# Reading the interface between a minibinder and ribosomal protein S22

The target is mitochondrial ribosomal protein S22 from Catarrhini, a component of the small subunit of the mitochondrial ribosome. The site combines helices bearing hydrophobic and acidic side chains with neighboring loops.

Target sequence, possibly a single domain: MCDRMIQVYFPKEGRKVLTSIIFKEENLRTMYSQDRHADVLNLCFAQFEPASAEYIKVHHKTYEDKDKHGKYDLLRSTRYFGGMVWYFVNNKKIDGLLIDQIQRDLIDDATSLVQLYHILHPDGQLAQEAKDQAAEGINLIKVFAKTEAQKGAYVELTLQTYQEAICRHSAAS

Starting minibinder, 65 residues: QSLNEILIELFTTFDPETYSKKILKSLKELIKESKDSKDKQIFKIFYKFLKRTFKRKGLVTENDQ

Structure prediction before any mutation:
């Protein structure tokens, strides 16, 4: 096992053919089950040119596995986090990451995520409703939850919990 | 070069553990040089987003603007 992976990881001529073995579905599932997503992406980066079909395919599979299991923090500190954010925003799949950010008290990051969504999808209901309300900041997240979120109720609940905590704090002072 | 290609290249070329300041500097230059208002706003959002992330990791300080 180890020697085969070393040979695939540091290939000679014809490297694309040799590296396809490690990116087969069974091997990817094994690495994902071990939370080795960054290792998958590091191997992908060593083998494929950025923006190639193979590079993009492996990255998307890895990001989708993170989204499915809510394990965003494993990539948050790596070079791949920006690419993951970009993928989720372009594909209108930000609900899970948004909820995670609000729950971790990263409200400025959550606001930035929805702002990015808003800029990239100007023809949607979020853009129309946000303009009508002049929504900014946390209010933009609220509009997103009611218009385009796939998990709108969960986003609303998560945001409401955050806002109630702030309100309770203000009332206590 | 498309916006997607620019961002993918930026995010893959520089390891944030070693080159966090170069990533932020590159985003500042993209903001300054971009003529498309949409692209400029996207670069600004990523700049703020990554700067906050790098500060939480201790890779940059308040003075690394």
């Amino acid at each position: 096992m180890c020697d085969r992976m070393i040979q695939v990881y540091f290939p000679k001529e014809g490297r694309k053919v040799l590296t396809s073995i490690i990116f087969k579905e069974e091997n990817l599932r094994t690495m994902y089950s071990q939370d080795r997503h960054a290792d998958v992406l590091n191997l992908c980066f060593a083998q494929f040119e950025p923006a190639s079909a193979e590079y993009i395919k492996v990255h998307h599979k890895t990001y989708e596995d993170k989204d499915k299991h809510g394990k965003y923090d494993l990539l948050r500190s790596t070079r791949y986090f920006g690419g993951m954010v970009w993928y989720f925003v372009n594909n209108k799949k930000i609900d899970g990451l948004l909820i995670d950010q609000i729950q971790r008290d990263l409200i400025d990051d959550a606001t930035s995520l929805v702002q990015l969504y808003h800029i990239l999808h100007p023809d949607g209901q979020l853009a129309q409703e946000a303009k009508d309300q002049a929504a900014e900041g946390i209010n933009l997240i609220k509009v997103f939850a009611k218009t385009e979120a796939q998990k709108g109720a969960y986003v609303e609940l998560t945001l409401q919990t955050y806002q109630e905590a702030i309100c309770r704090h203000s009332a206590a002072s | 070069q498309s916006l997607n290609e620019i961002l993918i290249e930026l995010f893959t070329t520089f390891d944030p553990e070693t080159y966090s300041k170069k990533i932020l500097k590159s985003l500042k230059e993209l903001i300054k040089e971009s003529k498309d208002s949409k692209d400029k706003q996207i670069f600004k959002i990523f700049y703020k987003f990554l700067k906050r992330t790098f500060k939480r990791k201790g890779l940059v300080t308040e003075n690394d603007q």

All structures and binding outcomes here come from computation, and none has been measured. Each candidate makes three replacements in the template, the best design so far, and is compared with it. Replacements always refer to the binder, and because they arrive together, explanations for their effects are inferences.

## The hydrophobic face of helix 3 and its neighbors

The first candidate carries F11L, I45V and F46Y. The binder's Phe11, in helix 1, rests on target Gly82. In helix 3, Ile45 meets target Ser112, Gln115 and Leu116, while Phe46 covers target Val85, Trp86 and Leu116. Predicted affinity decreases. Leu11 keeps its partner, but Val45 reaches only target Ser112. Tyr46 hydrogen-bonds to the backbone of target Gly82 and Trp86 while leaving Val85, and those bonds may not repay the lost packing.

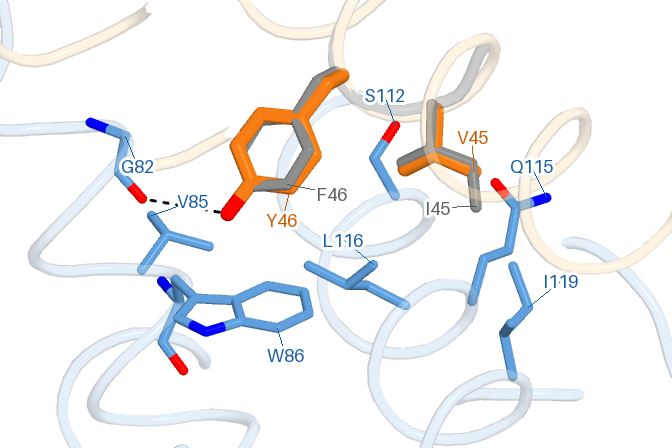
F46Y and I45V near target Gly82, Trp86 and Ser112, with old side chains gray, new ones orange and target residues blue. In every panel, a dashed line is a polar contact in that particular model; the discussion ignores those that don't recur across predictions.

Next come T12S, K38R and I42M. The binder's Thr12 touches target Phe45 and Tyr55 and makes a backbone hydrogen bond to target Arg79. Lys38 lies against target Ile119, and Ile42 against target Trp86, Leu116, Ile119 and Leu120. Predicted affinity decreases sharply. No reliable bound arrangement emerges, so contacts cannot identify the cause.

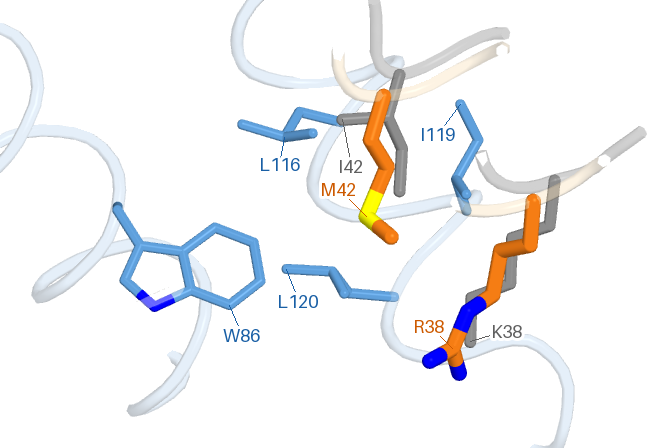
I42M and K38R beside target Trp86, Leu116, Ile119 and Leu120.

F11T, F49A and R56D alter the binder's ring on target Gly82, its ring on target Phe81, Val85 and Asp109, and an arginine that touches target Leu106 and forms a salt bridge with Asp109. The result is a large decrease in predicted affinity, with the binder's placement uncertain. Removing two rings probably costs packing, and Asp56 may repel target Asp109.

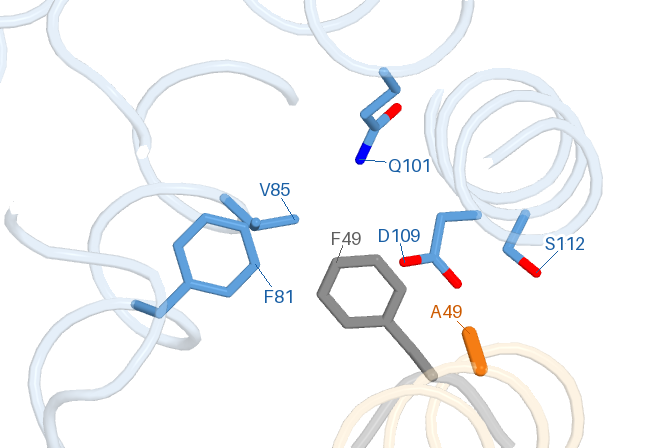
F49A, laid onto the template's pose, near target Phe81, Val85 and Asp109.

Another candidate combines I42L, R52A and R56L. Ile42 sits in the patch around target Leu116, and both binder arginines pair with target Asp109. Arg52 also hydrogen-bonds to target Ser112 and the backbone of target Asp108. Predicted affinity decreases steeply, leaving no trustworthy pose. Losing both positive partners of an acidic patch is a plausible cause.

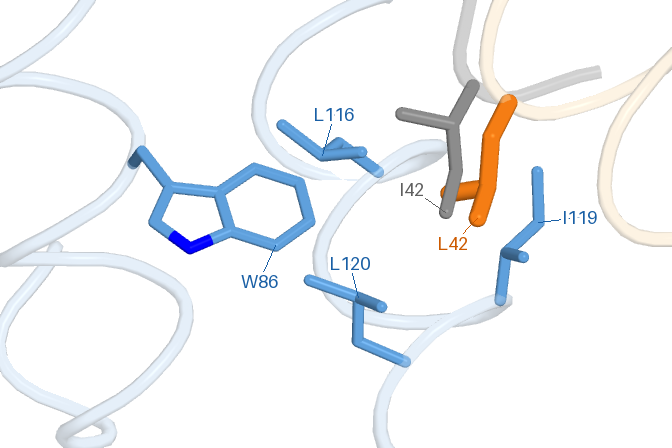
I42L among target Trp86, Leu116, Ile119 and Leu120.

L7I, I45W and F49K change side chains that lie on target Trp86, around target Ser112 and around target Val85, respectively. Predicted affinity decreases greatly, and the complex is unresolved. Tryptophan may crowd its neighbors, while lysine would bring charge onto a partly hydrophobic surface.

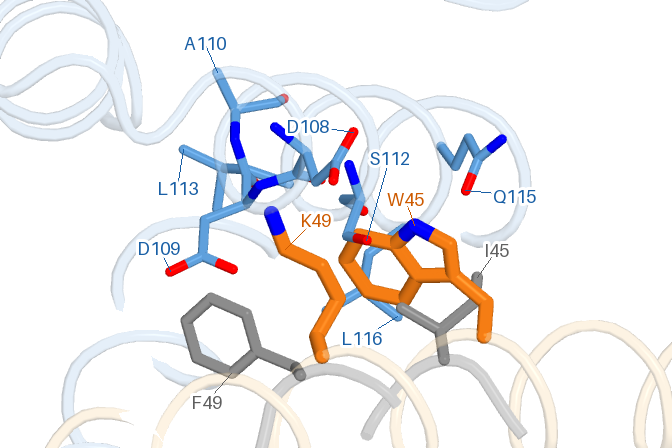
I45W and F49K, laid onto the template's pose, near target Asp109, Ser112 and Leu116.

D15P, I42V and F49L follow. The binder's loop residue Asp15 only grazes target Arg79, Ile42 spans the patch around target Leu116, and Phe49 meets target Phe81, Val85 and Asp109. Predicted affinity increases, and this candidate becomes the template. Pro15 brushes target Phe45 and Arg79, Val42 keeps only target Leu116, and Leu49 sits against target Val85, Asp109 and Ser112. These contacts do not readily explain the gain. Proline may stiffen the loop, or the smaller hydrophobic side chains may let helix 3 settle more comfortably.

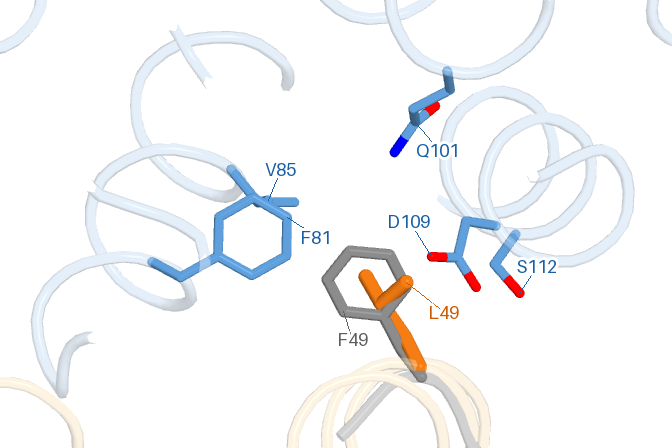
F49L beside target Phe81, Val85, Asp109 and Ser112.

On this template, F14M, K38I and I45A affect a loop residue whose backbone bonds to target Arg79, the lysine on target Ile119, and the isoleucine across target Ser112, Gln115 and Leu116. Predicted affinity decreases markedly, with no dependable structure to inspect. Alanine is probably too short to cover the surface that Ile45 occupies.

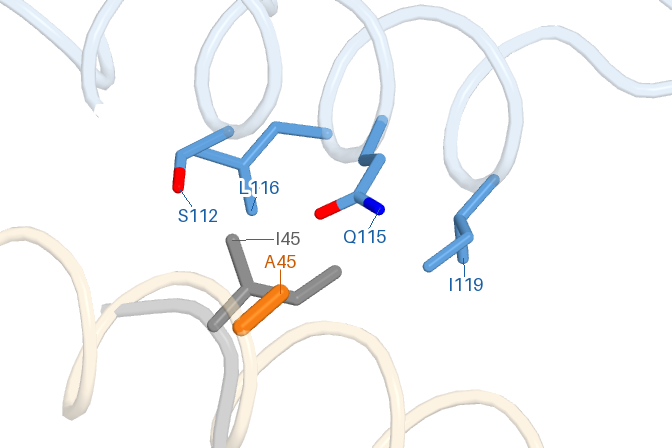
I45A, laid onto the template's pose, facing target Ser112, Gln115 and Leu116.

## Around target Trp86 and Gly82

The next replacements are N4D, K38M and F54Y. The binder's Asn4 hydrogen-bonds to target Trp86, Lys38 leans on target Ile119, and Phe54 has no steady partner. An increase in predicted affinity carries all three into the template. Asp4 bonds to both Trp86 and Asn90 of the target, Met38 retains target Ile119, and Tyr54 still makes no lasting contact. A carboxylate can accept hydrogen bonds on both oxygens, and methionine suits a hydrophobic neighbor, so either could contribute.

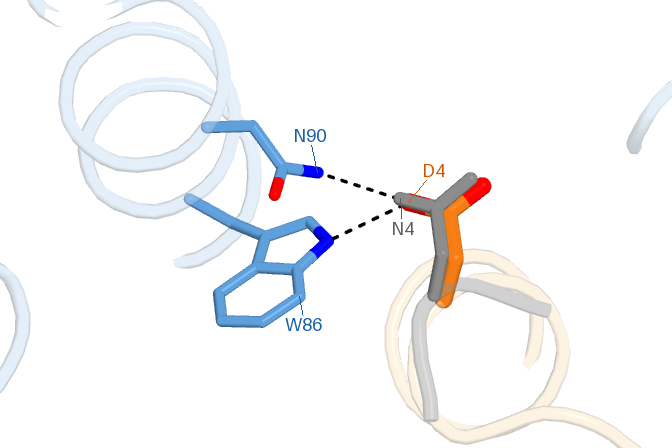
N4D with target Trp86 and Asn90.

F11L, Y19A and F46M remove three binder rings. Phe11 lies over target Gly82 and Gly83, and Phe46 over target Gly82, Val85, Trp86 and Leu116. Tyr19, in helix 2, bonds to the backbone of target Ser77 and rests against Thr78 and Arg79 in the same loop. Predicted affinity decreases. Leu11 keeps both glycines, but Ala19 retains only target Arg79 and Met46 only target Leu116. Contacts gained elsewhere, including Val42 on target Trp86, apparently do not compensate.

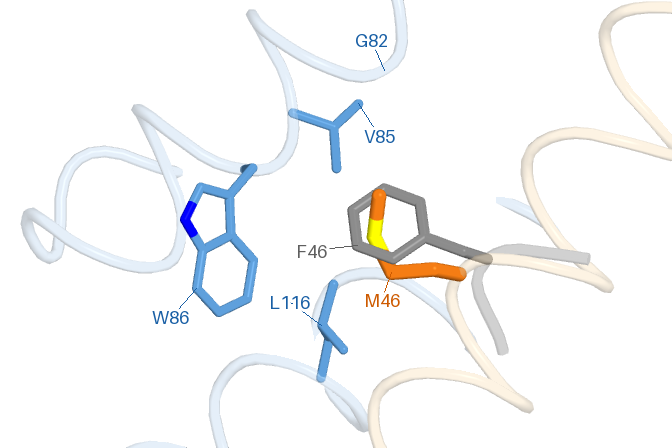
F46M near target Gly82, Val85, Trp86 and Leu116.

D4R, F11L and L50F involve the binder's hydrogen bonds to target Trp86 and Asn90, its cover over the two glycines, and its leucine on target Phe81. Here predicted affinity decreases substantially. Arg4 merely skims target Trp86, Leu11 loses steady contact, and Phe50 meets target Gly82 instead. Arginine's side chain cannot accept hydrogen bonds as aspartate does, which may loosen helix 1.

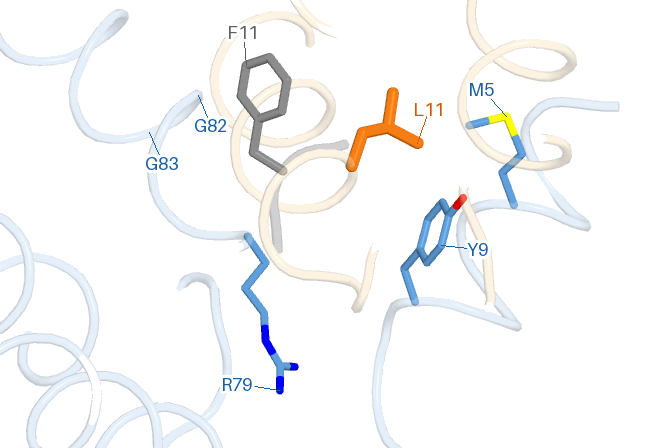
F11L near target Arg79, Gly82 and Gly83.

With F11Y, V42T and L50F, the positions involved face the target's glycine pair, Leu116 and Phe81, respectively. There is a steep decrease in predicted affinity, and the binder cannot be placed with confidence. Threonine resembles valine in shape, but its hydroxyl may be costly to bury against leucine. The two enlarged side chains could also fit poorly.

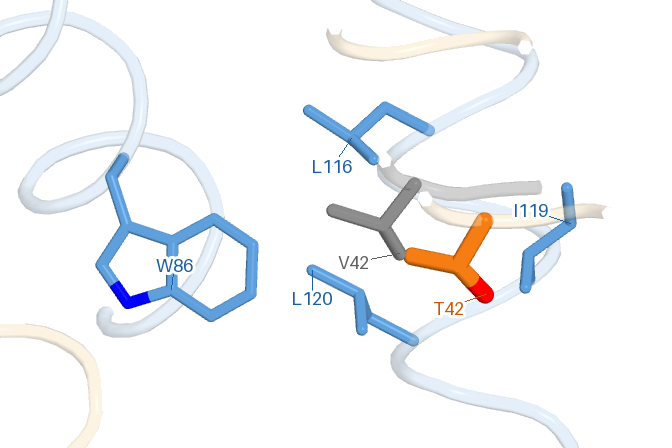
V42T beside target Trp86, Leu116, Ile119 and Leu120.

## The target loop around Ser77

Y19A, S20A and Y54F change the binder's tyrosine on target Ser77, Thr78 and Arg79, along with two residues lacking steady target contacts. Predicted affinity decreases strongly, and no convincing complex appears. Losing the hold on the loop is a likely contributor. However, the earlier candidate containing Y19A suffers less, so positions 20 and 54 might matter indirectly, through the binder's fold.

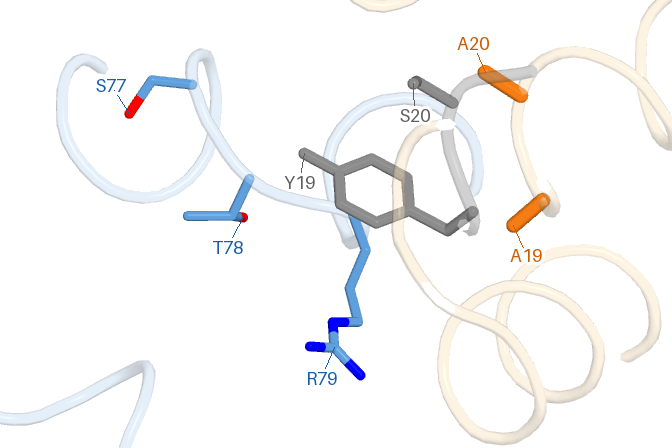
Y19A and S20A alongside target Ser77, Thr78 and Arg79.

I45S, F46N and K57W replace two hydrophobic residues that share target Leu116, plus a lysine that forms a salt bridge with target Asp73 and lies along target Arg76 and Ser77. Predicted affinity decreases by a wide margin, and the pose is uncertain. Small polar side chains probably cover the hydrophobic patch badly, and tryptophan cannot preserve the charge pair.

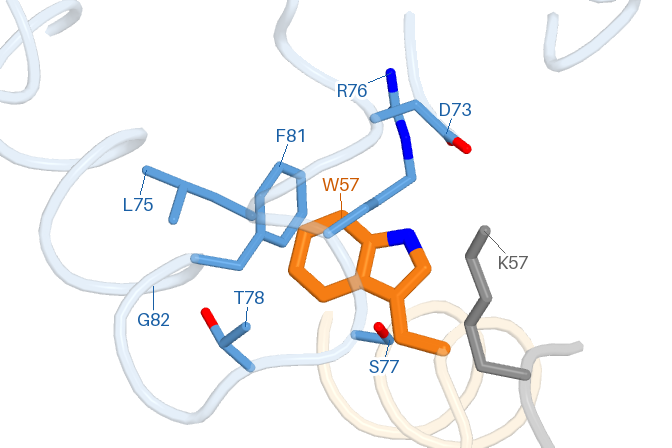
K57W, laid onto the template's pose, near target Asp73, Arg76 and Ser77.

Consider L50R, R56G and K57R. In the template, Leu50 touches target Phe81, while Arg56 and Lys57 pair with target Asp109 and Asp73, respectively. A large decrease in predicted affinity follows. Arg50 bonds to the backbone of target Arg76 and Thr78, but Gly56 has no steady contact and Arg57 only rests on target Ser77. Both salt bridges vanish, as does some packing on target Phe81 and Val85, which likely outweighs the new bonds.

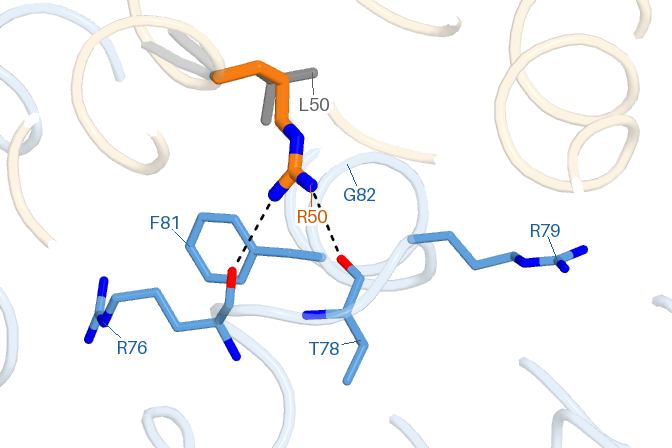
L50R among target Arg76, Thr78 and Phe81.

L7A, Y19F and K57E concern the binder's leucine on target Trp86, its tyrosine bonded to target Ser77, and its lysine paired with target Asp73. For this candidate, predicted affinity decreases. Ala7 still reaches the tryptophan, and Phe19 and Glu57 preserve their packing, but the hydrogen bond and salt bridge disappear. This suggests that polar interactions here add something beyond shape, although contacts also rearrange elsewhere.

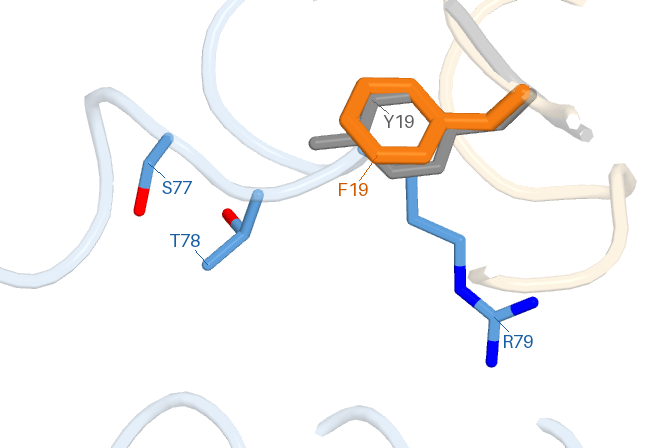
Y19F against target Ser77, Thr78 and Arg79.

## The target helix around Ser112

D4S, Y19F and I45P touch three regions: Asp4 bonds to target Trp86 and Asn90, Tyr19 holds the target loop, and Ile45 covers target Ser112, Gln115 and Leu116. Predicted affinity decreases sharply. The binder shifts, leaving Ser4 and Pro45 without steady partners and Phe19 just grazing target Trp86. Proline lacks the backbone hydrogen that a helix needs and may distort helix 3, where Met38, Val42 and Leu49 also lose contacts.

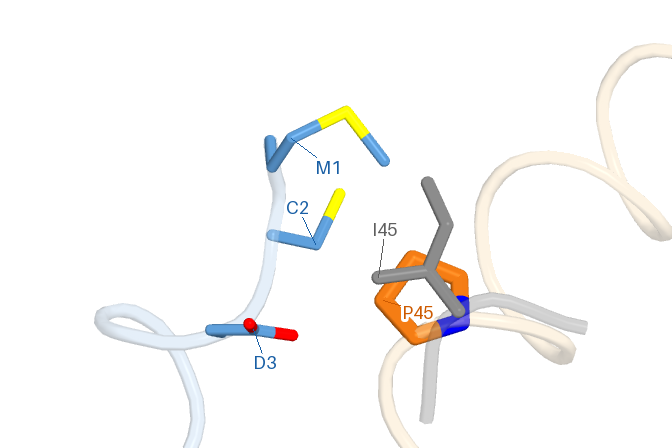
I45P, with the template laid onto the candidate's pose, near target Met1, Cys2 and Asp3.

F11Y, T13N and I45W replace the binder's ring over the target glycines, a threonine brushing target Phe45, and the isoleucine around target Ser112. Predicted affinity decreases greatly. In a shifted pose, Trp45 meets target Val85 and Leu116 and hydrogen-bonds to target Ser112. Tyr11 keeps only target Gly82, Asn13 has no steady partner, and Tyr19 loses the target loop entirely. The bulky tryptophan may gain local contacts at the expense of the overall fit.

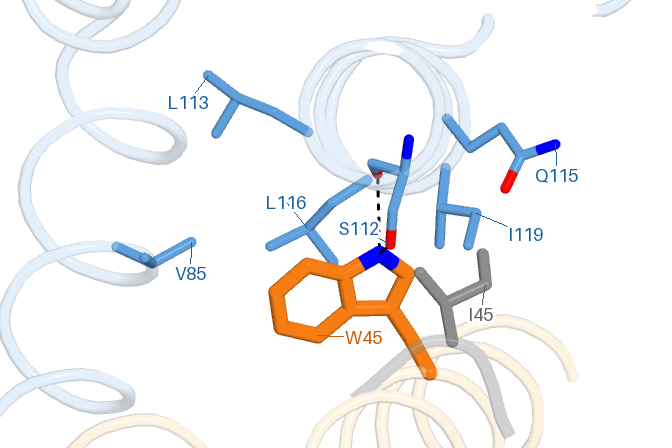
I45W near target Val85, Ser112, Gln115 and Leu116.

## The whole interface

The best design is the template carrying N4D, D15P, K38M, I42V, F49L and F54Y. Its predicted affinity is far above that of the starting design, and its interface is modelled with confidence.

Final sequence: QSLDEILIELFTTFPPETYSKKILKSLKELIKESKDSMDKQVFKIFYKLLKRTYKRKGLVTENDQ

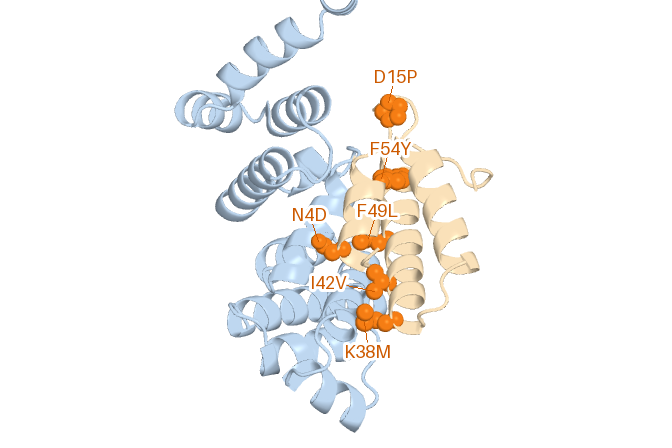
The final complex, with the target pale blue, the binder pale orange and side chains that differ from the start as orange spheres.

The predictions favor a hydrophobic face on binder helix 3, with Val42, Ile45, Phe46, Leu49 and Leu50 covering the surface around target Phe81, Val85, Trp86 and Leu116, and Met38 reaching target Ile119. Moderate aliphatic side chains appear to suit this face, with phenylalanine at position 46. On helix 1, the favored design keeps Leu3 and Leu7 against target Trp86 and Phe11 over the target glycines.

Around that center, the predictions favor matched polar partners: an acceptor such as Asp4 for target Trp86 and Asn90, Tyr19 for the backbone of target Ser77, Arg52 and Arg56 for target Asp109, and Lys57 for target Asp73. They disfavor combinations that put polar or charged groups on the hydrophobic face, remove or reverse those positive charges, or exchange Ile45 for something smaller, much bulkier or helix-breaking. Each preference is inferred from grouped replacements, so its individual weight remains uncertain.